Interviewer: The target is the YjcQ protein from Bacillales, or possibly one domain of it: MISNVKKYIDQDDRYTALIKKVHKNPYIEAKDLLENISENDLTFYENAINQLTNEFIFVELTSQAGSTVESRVPKKIFIINPEVSDELDKIFS

The starting nanobody, numbered sequentially along its chain, is: EVQLQASGGGLVQAGGSLRLSCAASRSISDFYLIGWYRQAPGKQRELVASILSKGYTYYPDSVKGRFAISRDNAENTVYLQMNSLKPEDTAVYYCNTRDRSGRQFWGQGTQVTVSS

This is the structural model for those sequences.
Amino acid sequence: MISNVKKYIDQDDRYTALIKKVHKNPYIEAKDLLENISENDLTFYENAINQLTNEFIFVELTSQAGSTVESRVPKKIFIINPEVSDELDKIFS
Amino acid sequence: EVQLQASGGGLVQAGGSLRLSCAASRSISDFYLIGWYRQAPGKQRELVASILSKGYTYYPDSVKGRFAISRDNAENTVYLQMNSLKPEDTAVYYCNTRDRSGRQFWGQGTQVTVSS
């Protein structure tokens, strides 16, 4: 698998912080990932999570996806794609 | 191609225990992520346990403290120990793996029925 993870790390330190947090905390919930983020940065981090998932750098493991009934906010959890995880081990070691 | 076989289900009274097994047709050390899912009639399949190759585990709150996932690489088998079972744990249980390219493989399910 070819990944763009280094592009994001080089682009903005906020991507680096986000990627490091998921790498160090597998199965982290979305709410914990956004914990202590200022209102000014919240839109960036929400978009970054979506972008990194679309790039297959994050893997989302939602407990119940696609509910058709008005329901509680779905619990979203994240891990690093295993192919990217090996690359990150080298970058962050 | 990977084949997964889940077994160990059955009928048990509330408060009881069961241990599910998921045997793989090749080495489970090849898989980054191994998980157990369950599906009750009329409900969506939900994750109940997973384990990464590095040993990190996950459980949703509904089963945390009652379920334990483990693996035995020598036997190519993943286990789900289920304790303090409740009627709401009644479902078909499936094992799932993801390889390093993100490809998913699903096993045949095993029925767990918990009576009150």

Designer: All the structures and changes in binding discussed here are computed predictions rather than measurements.

Interviewer: The first trial is R100Y, in the binder's CDR3. Would it be true to say that it impairs recognition of the target?

Designer: True, recognition is predicted to suffer. The binder's Arg100 rests against the target's Glu83 and forms salt bridges with both Glu83 and Asp86. Tyrosine has no charge to offer these acidic helix residues, which may be why the variant finds no reliable binding position. The starting design remains the running best.

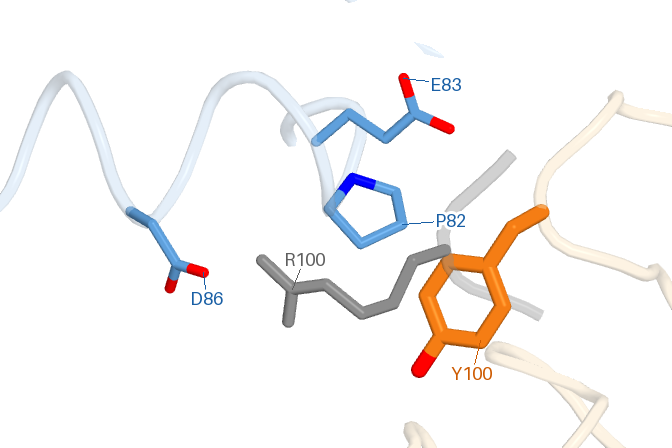
R100Y beside the target's Pro82, Glu83 and Asp86, with the old side chain in gray, the new one in orange and target residues in blue. In every panel, a dashed line is a polar contact in that particular model; only those that persist from model to model count as bonds in the text.

Interviewer: How does S53P, in CDR2, compare with the running best in affinity?

Designer: It is predicted to outperform it, and is carried forward. The binder's Ser53 has no consistent contact, whereas proline nestles against the target's Pro82. The binder's Leu33 also reaches the target's Ile79, and Lys54 pairs with the target's Asp86, although Leu33 and Leu52 each give up a contact with the target's Tyr27. The nonpolar contact between the rings probably helps, and proline may also stiffen the loop.

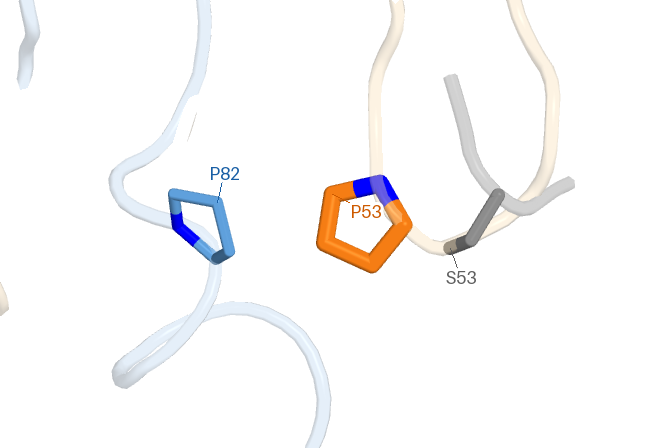
S53P with the target's Pro82.

Interviewer: Does the binder bind better with Y58P, also in CDR2?

Designer: No, the prediction is far worse, with no dependable pose. The binder's Tyr58 lies against Tyr27 and Ile77 on the target's strands. Proline probably cannot cover that surface, and it removes a backbone hydrogen-bond donor as well. Tyr58 stays.

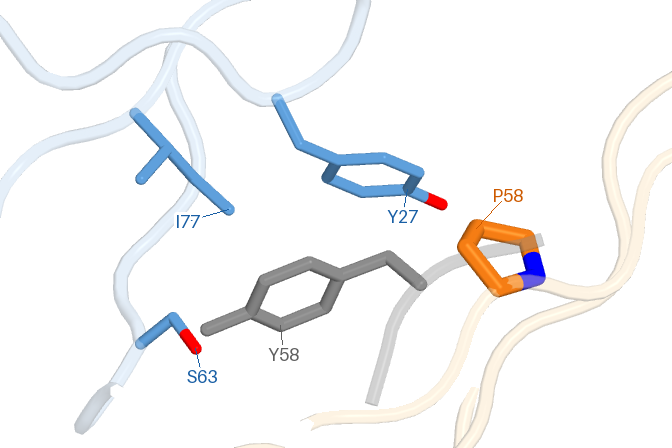
Y58P with the target's Tyr27, Ser63 and Ile77.

Interviewer: Is complex formation favoured or disfavoured by T57G, next door?

Designer: Strongly disfavoured in the prediction, so it is dropped. The binder's Thr57 only grazes the target's Tyr27, yet with glycine no convincing complex emerges. That faint contact doesn't explain the loss. Threonine suits an extended backbone, so flexible glycine may loosen the segment that presents the binder's Tyr56 and Tyr58.

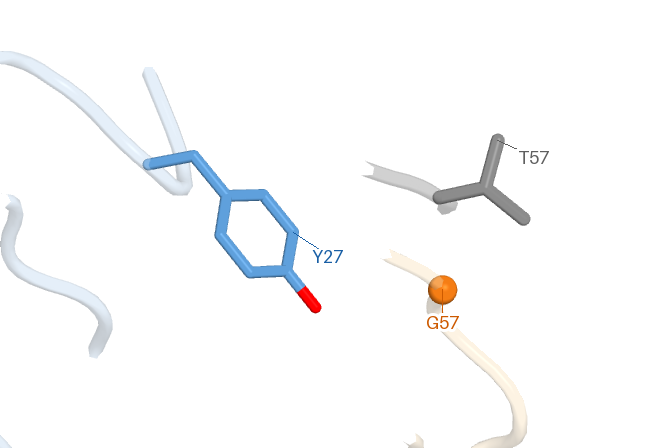
T57G near the target's Tyr27.

Interviewer: Would F31R, in CDR1, make a stronger or a weaker candidate?

Designer: Neither; it is predicted to be about equivalent, and isn't kept. The binder's Phe31 has no lasting contact, while arginine forms a salt bridge with the target's Glu83. An exposed charge pair may gain little over the interactions both partners already have with water.

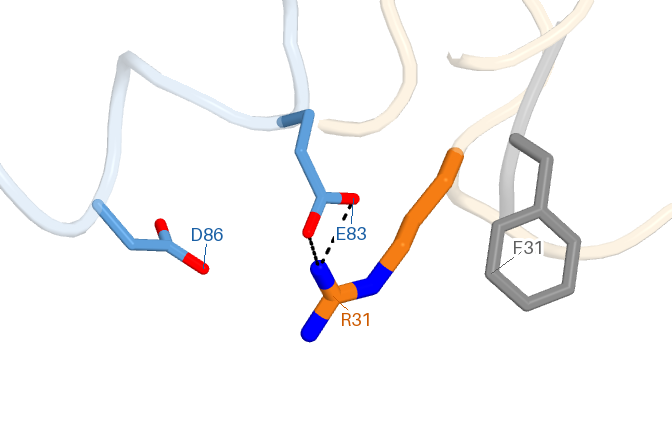
F31R with the target's Glu83 and Asp86.

Interviewer: Suppose I say that Y32L in CDR1, together with Y56V in CDR2, impairs recognition. True?

Designer: Not true; recognition is predicted to improve, and both join the running best. The binder's Tyr32 has no stable contact going into this trial, but leucine fits against the target's Phe56, Pro82 and Glu83. The binder's Tyr56 touches the target's Pro26, and valine touches both Pro26 and Tyr27. Elsewhere, the binder's Leu47 gains a backbone hydrogen bond to the target's Ser63, while Leu52 leaves the target's Pro26. Compact nonpolar side chains may let the surfaces sit closer, but neither mutation can be credited alone.

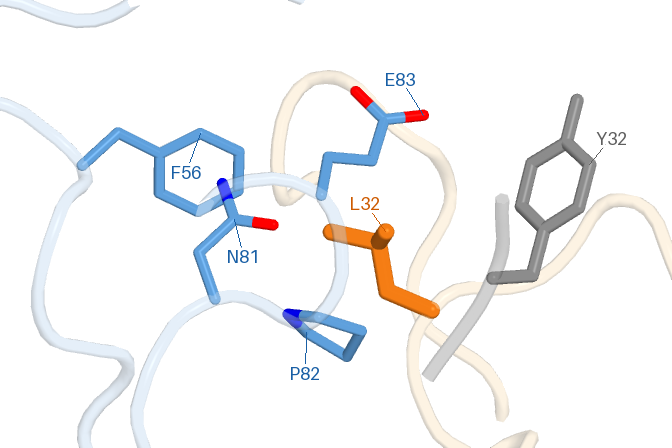
Y32L with the target's Phe56, Asn81, Pro82 and Glu83.

Interviewer: Where does I51T, in CDR2, stand against the running best in affinity?

Designer: It matches it closely in the prediction, and Ile51 stays. That binder residue makes a backbone hydrogen bond to the target's Tyr27, which threonine merely brushes. Both side chains branch near the backbone and may support the loop similarly, though the contacts don't show why losing the bond costs so little.

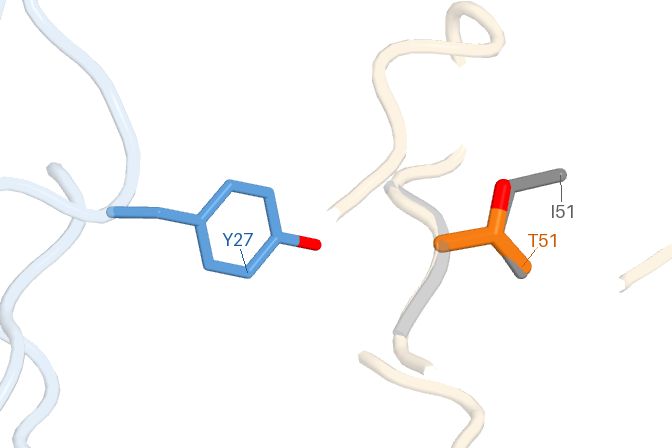
I51T near the target's Tyr27.

Interviewer: Does the binder bind better with R100Y and G102N together in CDR3?

Designer: Yes, binding is predicted to be better, and both are carried forward. The binder's Arg100 gives up its packing and salt bridge with the target's Glu83 for a tyrosine lying against Pro82 and Glu83. Its Gly102 scarcely reaches the target's Phe56, while asparagine rests on it. The binder's Leu32 trades the target's Glu83 for Val59, and Leu33 regains the target's Tyr27.

Interviewer: How does that fit with the first trial?

Designer: Tyrosine's value seems to depend on its surroundings. Its ring may now extend the packing around the target's Pro82. Asn102 could be what allows that, but so could the mutations adopted in between.

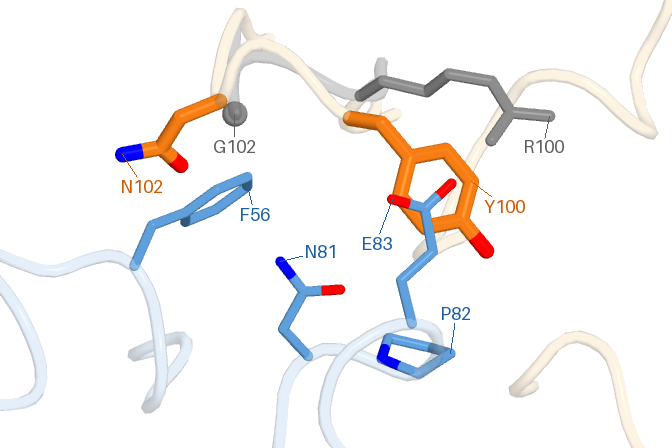
R100Y and G102N with the target's Phe56, Asn81, Pro82 and Glu83.

Interviewer: Does L33I, in CDR1, favour or disfavour the complex?

Designer: It disfavours it, by the prediction, so Leu33 stays. That binder leucine sits against the target's Tyr27 and Leu61. Isoleucine keeps Leu61 and reaches Val59 and Ile79, but misses Tyr27. The binder's Leu32, Ile51 and Tyr100 also lose their respective contacts with the target's Val59, Tyr27 and Pro82. The two side chains are equally large, so shape is the likely issue.

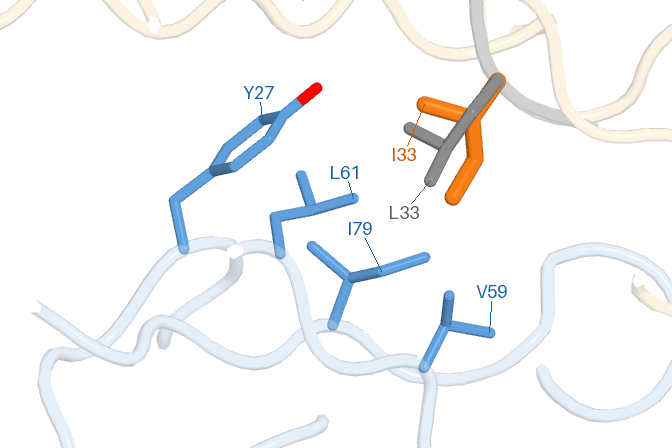
L33I with the target's Tyr27, Val59, Leu61 and Ile79.

Interviewer: Is Q104D, in CDR3, a stronger or a weaker candidate?

Designer: Stronger, the prediction suggests, and it becomes the running best. Neither glutamine nor aspartate holds a contact with the target, and the only change is that the binder's Arg98 stops touching the target's Val59. The contacts don't explain the gain, though an effect on the loop's shape is possible.

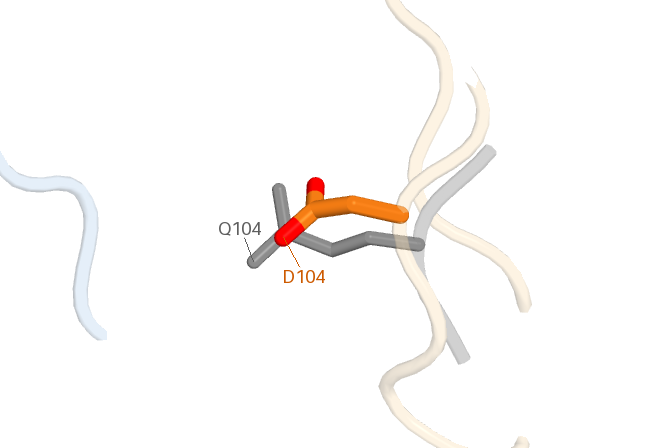
Q104D, with no target residue close enough to be drawn.

Interviewer: D99Y, also in CDR3, impairs recognition: true or not?

Designer: True, and the predicted loss is large, so Asp99 stays. This binder aspartate hardly meets the target's Phe56, and tyrosine finds no steady partner. The binder's Leu32 slips from the target's Phe56 and Val59 toward Glu83. Its Glu46 replaces Gln44 against the target's Gln64, and its Lys54 gains a salt bridge with the target's Asp89. I infer that Asp99 helps arrange the loops, and that a bulky ring disturbs them.

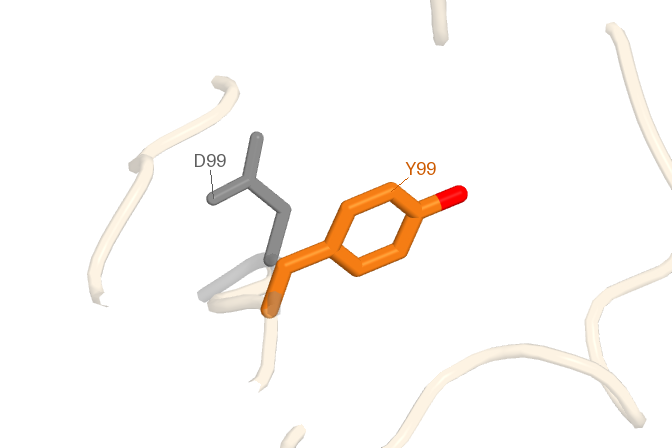
D99Y, with no target residue near enough to be shown.

Interviewer: How does the affinity of L33Y with Y58I compare with the running best?

Designer: It is predicted to fall far short, and neither is kept. The binder's Leu33 normally contacts the target's Tyr27 and Leu61, and its Tyr58 the target's Tyr27 and Ile77. With both replaced, no trustworthy pose appears. Disturbing two partners of Tyr27 at once may be too much, though this trial can't divide the blame.

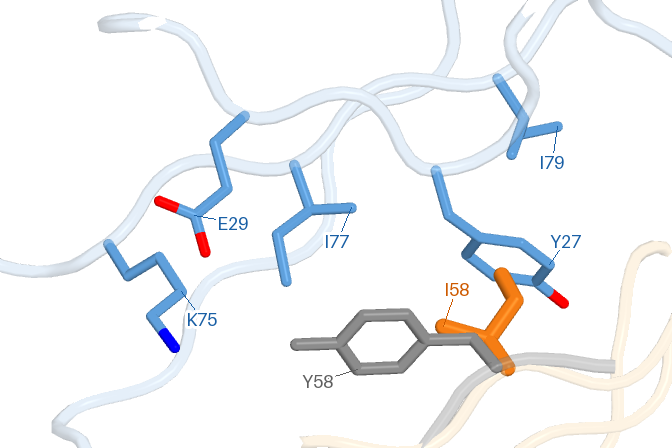
Y58I, with the variant laid onto the earlier design's pose, beside the target's Tyr27, Glu29, Lys75, Ile77 and Ile79.

Interviewer: Is binding better with S50F, in CDR2?

Designer: No, it is predicted to be much worse, and Ser50 stays. This small binder residue both touches the target's Tyr27 and hydrogen-bonds to it. Phenylalanine lacks the hydroxyl and is probably too large for the space, and the variant has no well-defined binding position.

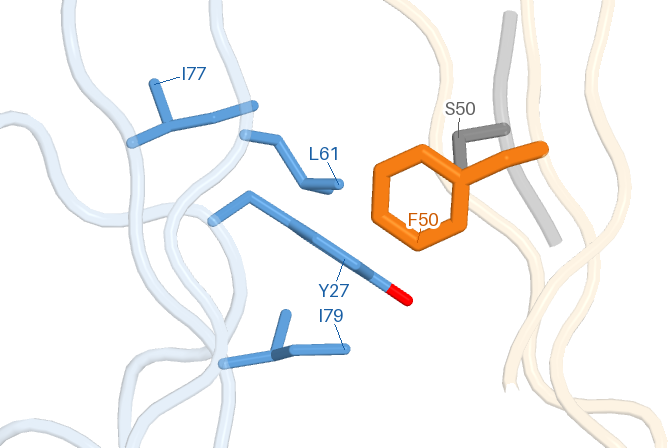
S50F with the target's Tyr27, Leu61, Ile77 and Ile79.

Interviewer: Is complex formation favoured or disfavoured by L32R with N102Y?

Designer: Heavily disfavoured in the prediction, so both are dropped. The binder's Leu32 contacts the target's Phe56, Val59 and Pro82; arginine keeps only Pro82 and adds a salt bridge with Glu83. The binder's Asn102 rests on the target's Phe56, but tyrosine holds no contact. The binder's Leu33 also loses the target's Tyr27 and Leu61, and Arg45 loses its backbone hydrogen bond with the target's Gln64, while Lys54 pairs with the target's Asp89. The new salt bridges apparently can't replace so much packing, whichever mutation is responsible.

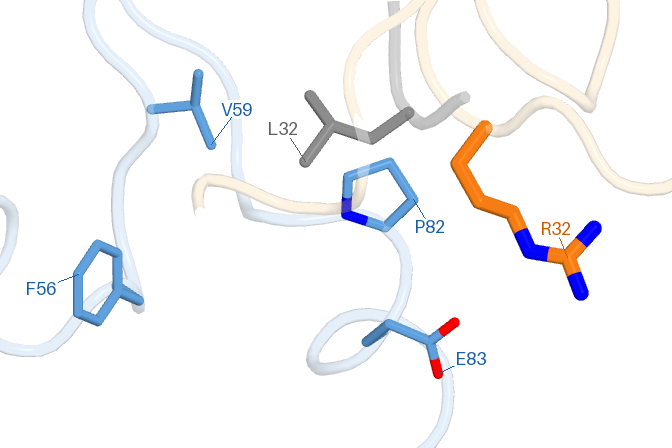
L32R with the target's Phe56, Val59, Pro82 and Glu83.

Interviewer: Would S101E with N102R, both in CDR3, give a stronger or a weaker candidate?

Designer: Neither; the prediction is about level, and the running best is unchanged. The binder's Ser101 just skims the target's Phe56, and glutamate has no regular contact. Arginine at 102 keeps asparagine's contact with Phe56 and adds a hydrogen bond to the backbone of the target's Asn54. The binder's Leu33 loses the target's Tyr27, so gains and losses may cancel.

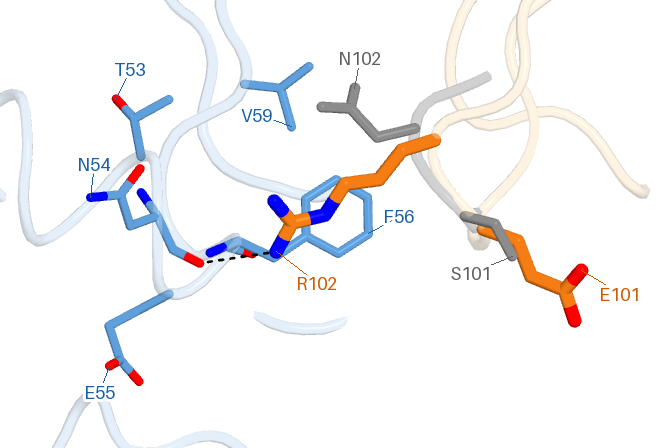
N102R and S101E with the target's Thr53, Asn54, Glu55, Phe56 and Val59.

Interviewer: Is it true that L32W, in CDR1, impairs recognition?

Designer: True, severely so in the prediction, and Leu32 stays. Tryptophan keeps leucine's contacts with the target's Val59 and Pro82 but swaps Phe56 for Ile79. The binder's Leu33 and Ile51 lose their hold on the target's Tyr27, and Leu47 loses its hydrogen bond to the target's Ser63, although Lys54 pairs with the target's Asp89. The large ring probably pushes the binder out of alignment.

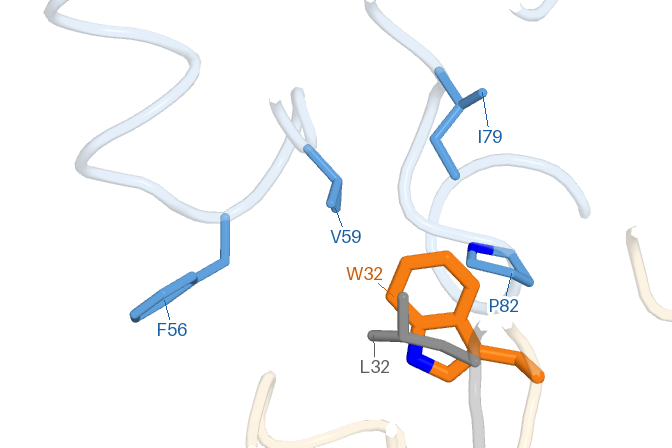
L32W with the target's Phe56, Val59, Ile79 and Pro82.

Interviewer: How does L33Y alone compare with the running best in affinity?

Designer: It is predicted to fall short, and isn't kept. Tyrosine retains leucine's contact with the target's Leu61 but, like isoleucine, loses Tyr27. New contacts from the binder's Lys54 and Tyr100 to the target's Asp89 and Asn81, respectively, don't appear to compensate. The loss is milder than with Y58I included, which suggests that replacing Tyr58 does harm of its own.

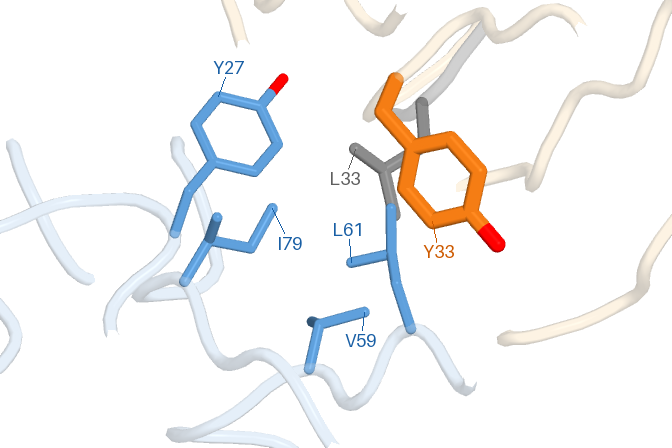
L33Y with the target's Tyr27, Val59, Leu61 and Ile79.

Interviewer: Which design is best overall?

Designer: The one carrying Y32L, S53P, Y56V, R100Y, G102N and Q104D. It is predicted to bind far better than the start, with a confidently modelled interface.

Its sequence is: EVQLQASGGGLVQAGGSLRLSCAASRSISDFLLIGWYRQAPGKQRELVASILPKGVTYYPDSVKGRFAISRDNAENTVYLQMNSLKPEDTAVYYCNTRDYSNRDFWGQGTQVTVSS

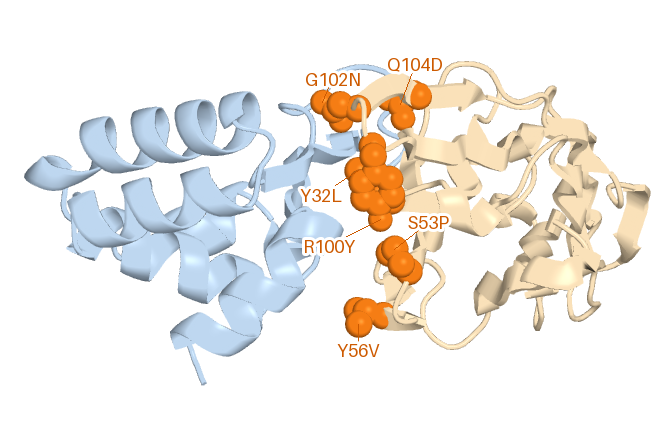
The whole final complex, with the target in pale blue, the binder in pale orange and the side chains that differ from the start as orange spheres.

Interviewer: What does this target want from a binder?

Designer: The predictions favour close, mostly nonpolar packing in two areas. Around the target's Tyr27, the binder does best with leucine at 33, a small hydrogen-bonding serine at 50 and an aromatic tyrosine at 58, supported by Leu52 and Val56. Across the target's Phe56, Val59 and Pro82, they favour a medium-sized leucine at binder position 32 and proline at 53, with Tyr100 and Asn102 as a pair in that setting.

Polar contacts complete the modelled interface. The binder's Arg45 and Leu47 make backbone hydrogen bonds with the target's Gln64 and Ser63, its Arg98 bonds to the backbone of the target's Glu60, and its Lys54 pairs with the target's Asp86. The predictions also favour the binder's Thr57, Asp99 and Asp104, despite little or no direct contact.

They argue against large rings at binder positions 32, 33, 50 and 99, isoleucine at 33, glycine at 57 and proline at 58. New salt bridges to the target's Glu83 or Asp89 bring no predicted improvement in these trials, and seem a poor exchange for the packing on Tyr27 and Phe56.